# Minibinder replacements against a response regulator receiver protein

The target is a response regulator receiver protein from Terriglobia.

Target sequence: MLEKSDAGKTLILLVEDNPADVGLFRLALKDAELDCDLTVLEDGAAALSLIRHSDTGAGARIPDLAVLDLNLPKNGGLEVLEAIRANSAFANMRVAILSSSSSPRERARIEEFGVDRFITKPLDLDGFLGIGSVLKDLLREGSGQSASAL

Starting binder sequence: PSEELLRIVEDGMEDLKKKYGVTYKIYPEEDFILVNLVVNENLGYIIFYFKDQIIIKVVLNGKEKQFTFKKRN

Structure prediction before any mutation:
Amino acid sequence: MLEKSDAGKTLILLVEDNPADVGLFRLALKDAELDCDLTVLEDGAAALSLIRHSDTGAGARIPDLAVLDLNLPKNGGLEVLEAIRANSAFANMRVAILSSSSSPRERARIEEFGVDRFITKPLDLDGFLGIGSVLKDLLREGSGQSASAL
Amino acid sequence: PSEELLRIVEDGMEDLKKKYGVTYKIYPEEDFILVNLVVNENLGYIIFYFKDQIIIKVVLNGKEKQFTFKKRN
Repeated sequence: MLEKSDAGKTLILLVEDNPADVGLFRLALKDAELDCDLTVLEDGAAALSLIRHSDTGAGARIPDLAVLDLNLPKNGGLEVLEAIRANSAFANMRVAILSSSSSPRERARIEEFGVDRFITKPLDLDGFLGIGSVLKDLLREGSGQSASAL
Repeated sequence: PSEELLRIVEDGMEDLKKKYGVTYKIYPEEDFILVNLVVNENLGYIIFYFKDQIIIKVVLNGKEKQFTFKKRN
């Protein structure tokens, strides 16, 4: 018998401080018909606390995907990414970056730590709503294949 | 959103269309109103968020500007 909530439903963590962007992100998930639970953290310190806290590593429900804005108050998104990669409890969690800008330097740092997707926030609404389909495809592709030969 | 708020947004966007030739489409949602827009062939959007605070966020040409207003209790 399938477990009702945890086993059958994707959990996504969004780290984003702007509630208007959170709303748009929820709309993108809805538009893609991505059935998920969404947890939102509004700053980098909250995200770091979650990643570094033993409760999360002690068998608390680990998200299937973390979506990180790079520009967060208190602690930046790259700092959060670094913390995720330093904690083996999150080794199998997929990570996507969702950022309004990406310098070559930022891109190089992110590639060094490794992410499953880097998404520049699109300039238009249809592009932004298309993020939901990108995330849906990422989740359907299975666990991280970043070490894949192809 | 309330019918009154949606009407205010529609009137404002119609004024911008008349004054600047903006092309727009409005998508009302539960906690925000989203406007897809084209200004001089540049794609953009506006979010009117109105739940625990009032935020107007404009994104055009890869740039954003945001106005936040304190909401009366």

All structures and binding outcomes described here are computed predictions, not measurements.

## 1. G44A/Y49D/V58I

On binder strand 3, Y49 rests against target P19 and A20, and G44 grazes target L123. V58, on strand 4, has no consistent contact. The binder bearing G44A/Y49D/V58I is predicted to fall far short of the starting design, which is retained.

No reliable binding pose emerges. Putting a charge against nonpolar proline and alanine is a plausible cause, though Y49D is not tested alone.

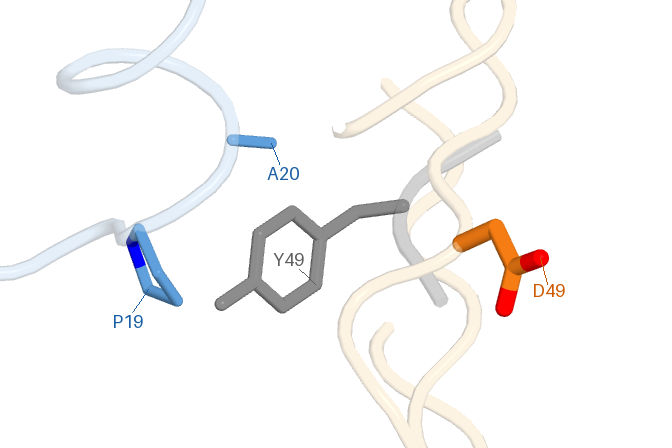
Y49D is overlaid on the earlier pose near target P19 and A20, with the old side chain gray, the new one orange and target residues blue. Only one of the repeated predictions is pictured each time, with dashes for its possible hydrogen bonds; the description keeps to bonds found in a majority of the models.

## 2. N36S

Binder N36, on strand 2, lies against target L125. The N36S variant is predicted to form a tighter complex than the starting design and becomes the best design so far.

The smaller serine only brushes target L125, and binder L34 loses contact with target L24. These changes do not explain the gain.

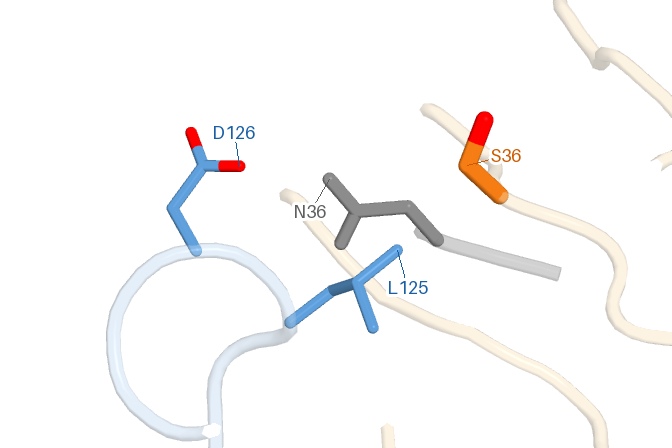
N36S is shown with target L125 and D126.

## 3. Q53P/K57Q/Q66H

On binder strand 4, Q53 grazes target P19 and K57 forms a salt bridge with target D21. Q66, on strand 5, hydrogen-bonds to target N18. The modelled grip of the Q53P/K57Q/Q66H variant loosens sharply, and the mutant is dropped.

It cannot be placed on the target with confidence. Neutral glutamine cannot preserve the salt bridge, and proline may distort the strand, so there is more than one likely cause.

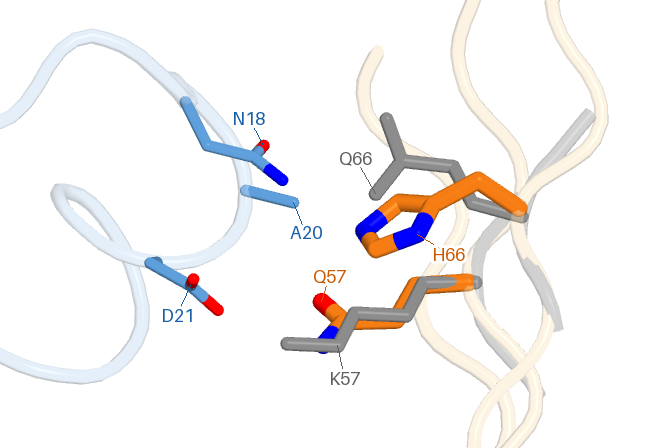
K57Q/Q66H is overlaid on the earlier pose beside target N18, A20 and D21.

## 4. K57A/Q66R

This mutant again changes the binder's partners for target D21 and N18. When introduced into the best design so far, K57A/Q66R severely impairs predicted binding and is not kept.

Again there is no dependable pose. Mutants 3 and 4 both remove the lysine, suggesting that its salt bridge matters, but both also alter binder position 66.

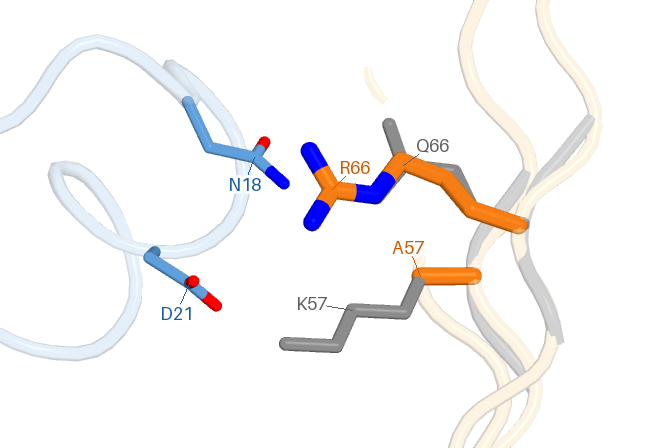
K57A/Q66R is overlaid on the earlier pose beside target N18 and D21.

## 5. G44H/Q66E

Binder G44 has no consistent contact at this stage, while Q66 hydrogen-bonds to target N18. With G44H/Q66E installed, the design is expected to prove a far superior binder, and both replacements are carried forward with N36S.

H44 hydrogen-bonds to the backbone of target L123 and leans on target D124, while E66 keeps the bond to target N18. The pose also shifts: binder Y45 leaves target L24, D124 and L125, binder Y27 meets target L27 and L125, and binder E29 reaches target L27. Histidine may supply an anchor that glycine, with no side chain, cannot, although its share of the gain is not isolated.

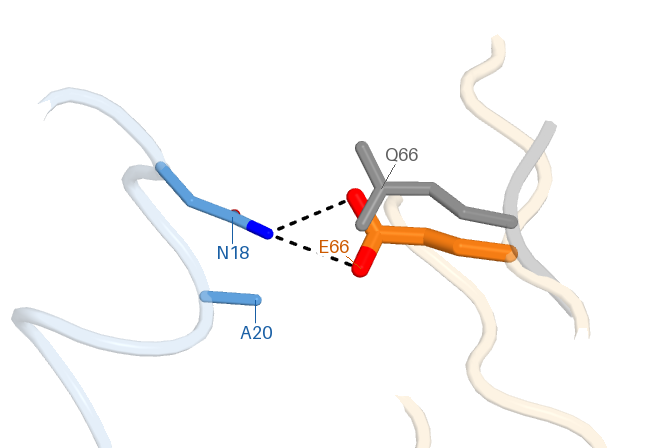
Q66E is shown with target N18 and A20.

## 6. S36D/V58E/E64L

Binder S36 brushes target L125, V58 has no lasting contact, and E64, on strand 5, lies against target L123. The binder bearing S36D/V58E/E64L is predicted to outperform the best design so far and takes its place.

D36 sits more fully against target L125, L64 keeps the contact with target L123, and E58 stays out of the interface. Pairing leucine with leucine probably suits this spot better than partly burying a carboxylate, but any of the three replacements could contribute.

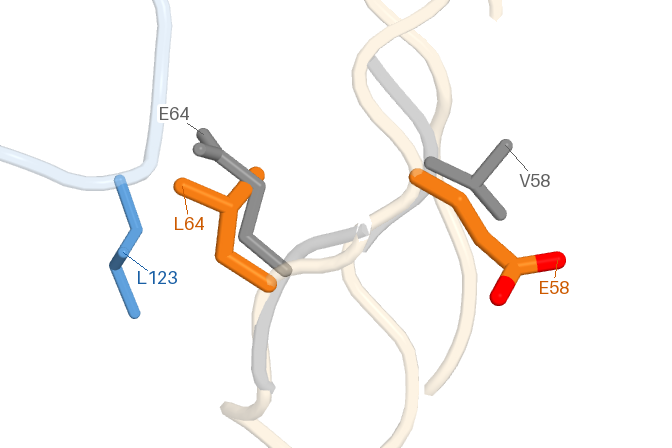
V58E/E64L is shown with target L123.

## 7. Y27T/H44R/F50Y

Binder Y27, on strand 1, covers target L27 and L125. H44 engages the target's L123 backbone and D124, and loop residue F50 covers target P19 and A20. The predicted grip of the Y27T/H44R/F50Y variant loosens greatly, so mutant 6 stays.

Y50 gains a hydrogen bond to the backbone of target P19, but T27 loses steady contact and R44 merely skims target D124. The lost packing and histidine bond probably outweigh the new bond.

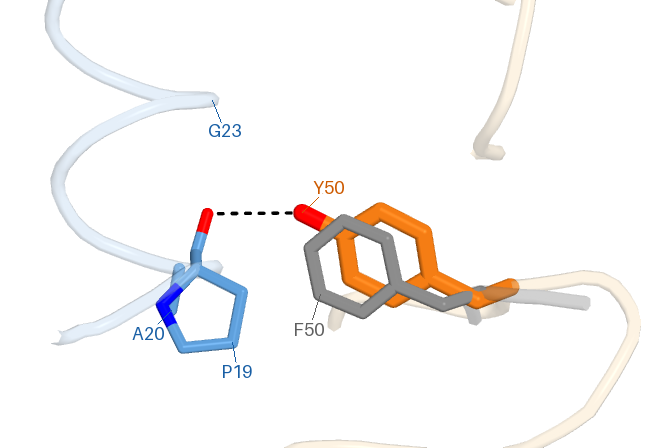
F50Y is shown with target P19, A20 and G23.

## 8. L34I/D36E

Binder L34 and D36 both meet target L125 from strand 2. When introduced together, L34I/D36E has little effect on predicted binding and is not adopted.

E36 still touches target L125, while I34 switches to target L24 and L27. Binder E29 loses its packing against target L27, as does binder K57 against target L24, so gains and losses may cancel.

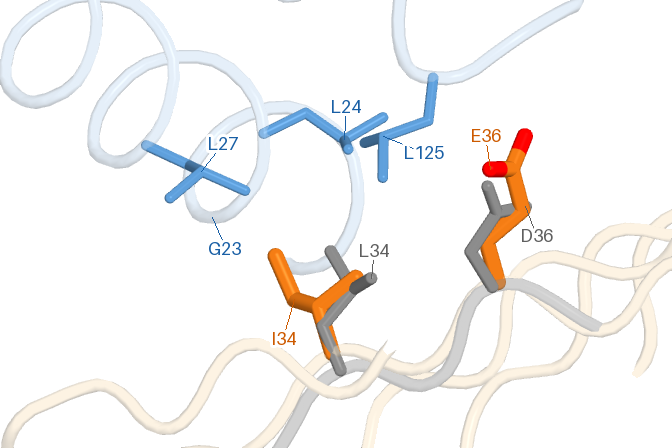
L34I/D36E is shown with target G23, L24, L27 and L125.

## 9. F32Y/I46F/F48N

Binder F32, on strand 2, lies over target G23. On strand 3, I46 contacts target D124 and L125, and F48 contacts target A20 and L24. With F32Y/I46F/F48N installed, the design is predicted to be a far inferior binder and is set aside.

Y32 adds a hydrogen bond to the backbone of target G23, and F46 extends to target L123. However, N48 no longer reaches target L24, and binder E29, L34 and H44 all lose packing. A small polar residue at position 48 may leave the target's hydrophobic surface poorly covered, though the other replacements could also disturb the fit.

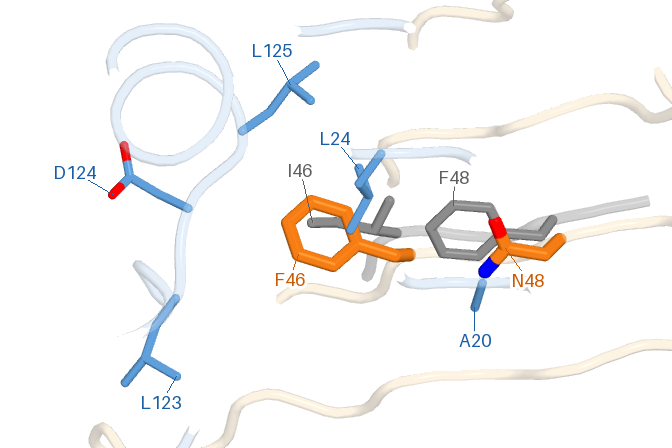
I46F/F48N is shown with target A20, L24, L123, D124 and L125.

## 10. Y49F

Binder Y49 touches the target in the starting design but has no consistent contact in the current pose. The Y49F binder is predicted to perform much like the best design so far and is not retained.

F49 also stays clear of the interface, which probably explains why removing the hydroxyl matters little.

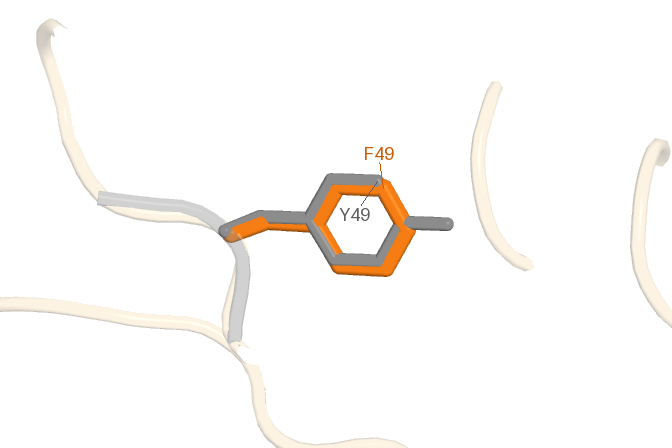
Y49F is shown with no target residue near enough to draw.

## 11. L34Y

Binder L34 makes a nonpolar contact with target L125. The complex between the target and the L34Y variant is predicted to be much less tight, and the replacement is discarded.

No trustworthy pose is found. The loss belongs to this replacement alone. Since isoleucine is tolerated in mutant 8, tyrosine is probably too bulky or too polar for this space.

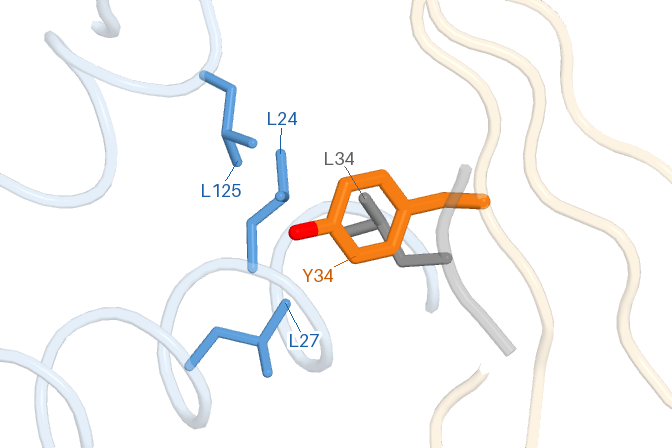
L34Y is shown with target L24, L27 and L125.

## 12. I55G/L64V/E66S

Binder I55, on strand 4, sits against target P19 and A20. L64 meets target L123, and E66 bonds to target N18. The computed grip of the I55G/L64V/E66S variant weakens drastically, leaving mutant 6 in place.

The pose is too uncertain to assign contacts. Each replacement shortens an interface side chain, and glycine may also destabilize the strand, so the damage could be shared.

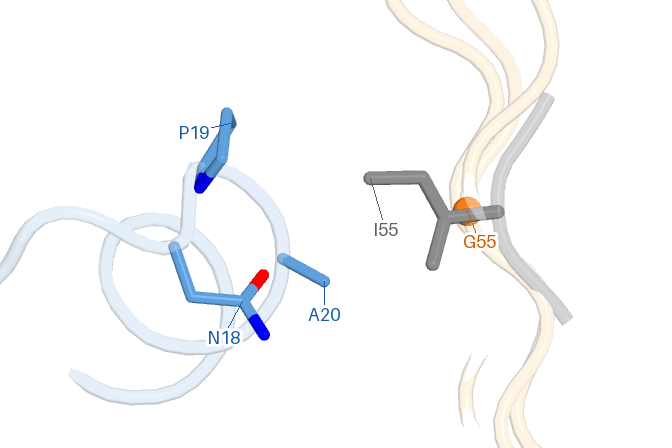
I55G is shown with target N18, P19 and A20.

## 13. K19E

K19 lies in the binder's helix and has no regular target partner. Introducing K19E leaves predicted binding about the same, and lysine is kept.

E19 finds no partner either, so the charge reversal probably lies too far from the interface to matter.

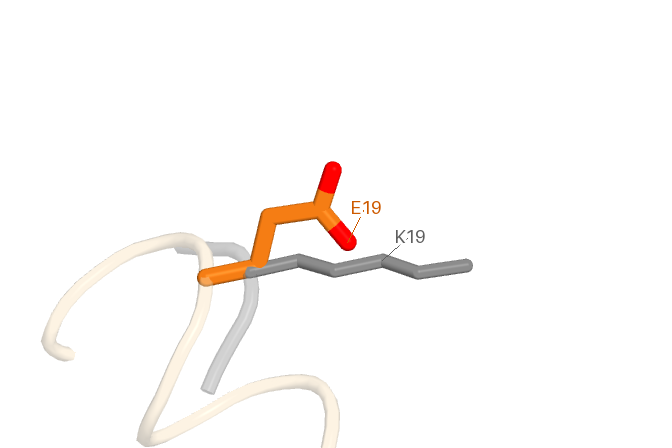
K19E is shown with no target residue within drawing range.

## 14. Y27I

The ring of binder Y27 spans target L27 and L125. With Y27I installed, the design is expected to be a roughly equivalent binder, and tyrosine stays.

I27 touches both leucines only lightly, while binder F32 gains contact with target L27. That neighbouring ring may make up for the lost coverage.

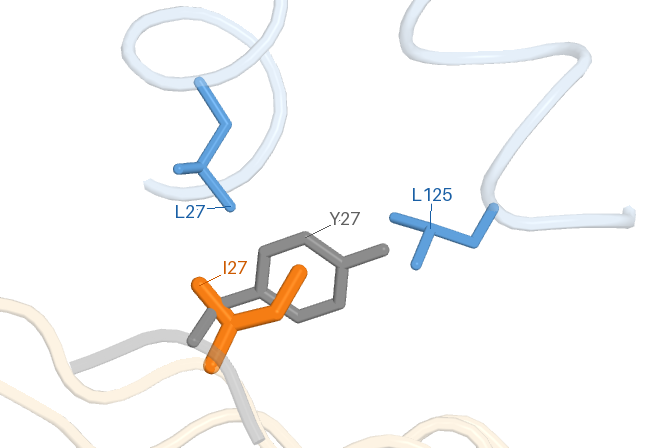
Y27I is shown with target L27 and L125.

## 15. Y27F/Q53L

Binder Y27 contacts target L27 and L125, while Q53 just reaches target P19. The binder bearing Y27F/Q53L performs about like the best design so far in the prediction and is not carried forward.

F27 retains contact with target L125, and L53 has no steady partner. Neither the tyrosine hydroxyl nor the glutamine's glancing contact appears essential.

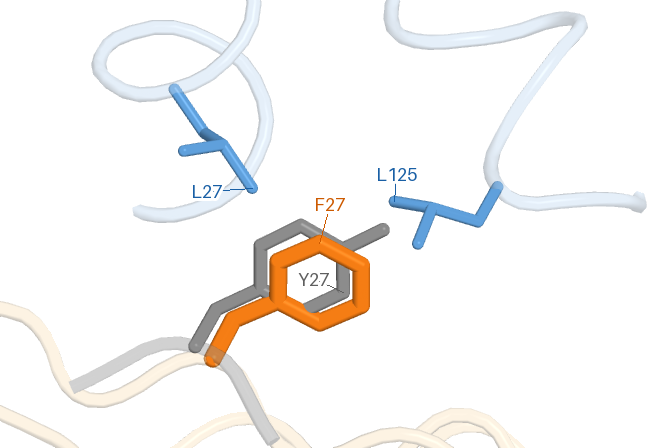
Y27F is shown with target L27 and L125.

## 16. E29R/F50M/L64Y

Binder E29, on strand 1, rests on target L27 and forms a salt bridge with target K30. F50 covers target P19 and A20, and L64 meets target L123. The E29R/F50M/L64Y variant is predicted to form a far weaker complex and is dropped.

R29 still touches target L27 but brings a positive charge close to target K30. M50 keeps only target P19, Y64 loses steady contact, and binder Y27 leaves target L27. Charge repulsion and poorer packing probably both contribute.

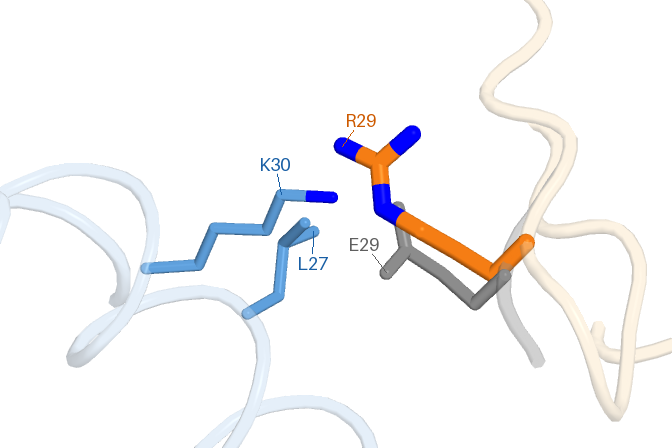
E29R is shown with target L27 and K30.

## 17. E29F/F48I

Binder E29 engages target L27 and K30, and F48 covers target A20 and L24. The predicted grip of the E29F/F48I variant neither tightens nor loosens appreciably, so mutant 6 remains.

F29 trades the salt bridge for packing against target R26, L27 and K30, while binder E30 and D31 form salt bridges with target R26. I48 retains only target A20. The new interactions may offset those lost.

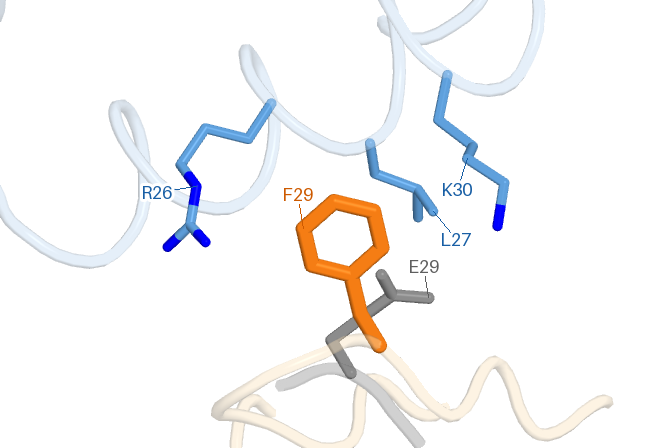
E29F is shown with target R26, L27 and K30.

## 18. L34M/F48Y/I55V

Binder L34 contacts target L125, F48 contacts target A20 and L24, and I55 contacts target P19 and A20. When introduced into this binder, L34M/F48Y/I55V greatly impairs modelled binding and is rejected.

No convincing pose results. Each replacement is chemically conservative, so the nonpolar surface may be sensitive to shape or to an added hydroxyl. The individual effects cannot be separated.

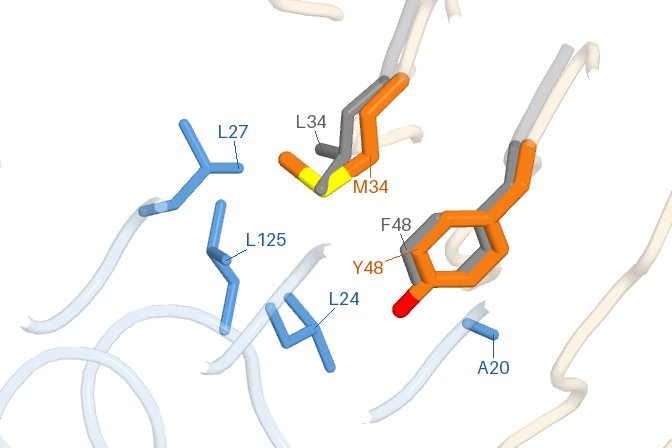
L34M/F48Y is shown with target A20, L24, L27 and L125.

## 19. F48R

The ring of binder F48 lies against A20 and L24 on the target's helix. With F48R installed, the design is expected to prove a much poorer binder, and phenylalanine is kept.

The mutant has no reliable pose. Arginine probably pays a high price for shedding water against these nonpolar residues. This fits the combined mutants, in which asparagine and tyrosine here accompany large predicted losses while isoleucine does not.

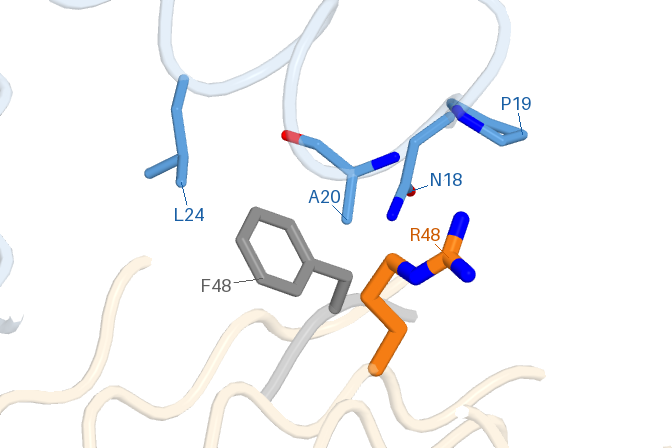
F48R is shown with target N18, P19, A20 and L24.

## Final design and what the target wants

The best design overall is mutant 6, which differs from the start by N36D/G44H/V58E/E64L/Q66E. It is predicted to bind far better than the starting design, and its interface is modelled with confidence.

Final binder sequence: PSEELLRIVEDGMEDLKKKYGVTYKIYPEEDFILVDLVVNENLHYIIFYFKDQIIIKEVLNGKLKEFTFKKRN

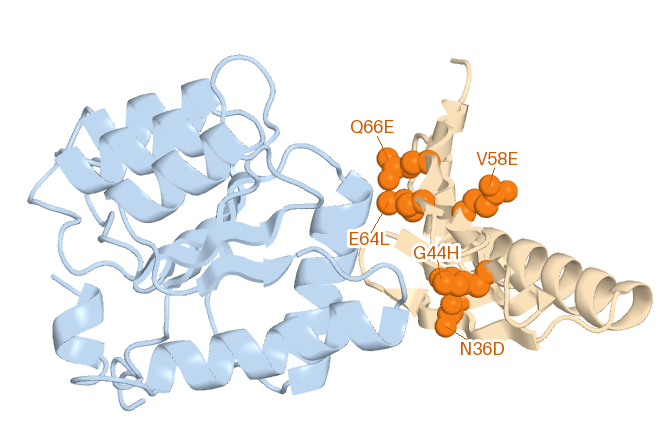
The final complex is shown with the target pale blue, the binder pale orange and side chains that differ from the start as orange spheres.

The predictions favor a binder sheet that lays nonpolar side chains over target P19, A20, G23, L24, L27, L123 and L125. The clearest evidence is at binder positions 48 and 34: the first suits phenylalanine or perhaps isoleucine, and the second leucine or isoleucine. Binder F32, I46, F50, I55, V59 and L64 complete this surface, while position 27 accepts tyrosine, phenylalanine or isoleucine.

Around that surface, the favored polar pairings are binder H44 with the target's L123 backbone, K57 with target D21, and E66 with target N18, although all are inferred from combined replacements. Near target K30, binder position 29 accommodates glutamate or, with compensating contacts, phenylalanine. Binder position 36 tolerates several polar side chains, and positions 19 and 49 appear indifferent to the replacements tried in the final pose.

The predictions argue most directly against arginine at binder position 48 and tyrosine at 34. Less certainly, they disfavor other polar groups at 48, a positive charge facing target K30, removal of binder K57, and trimming several interface side chains at once.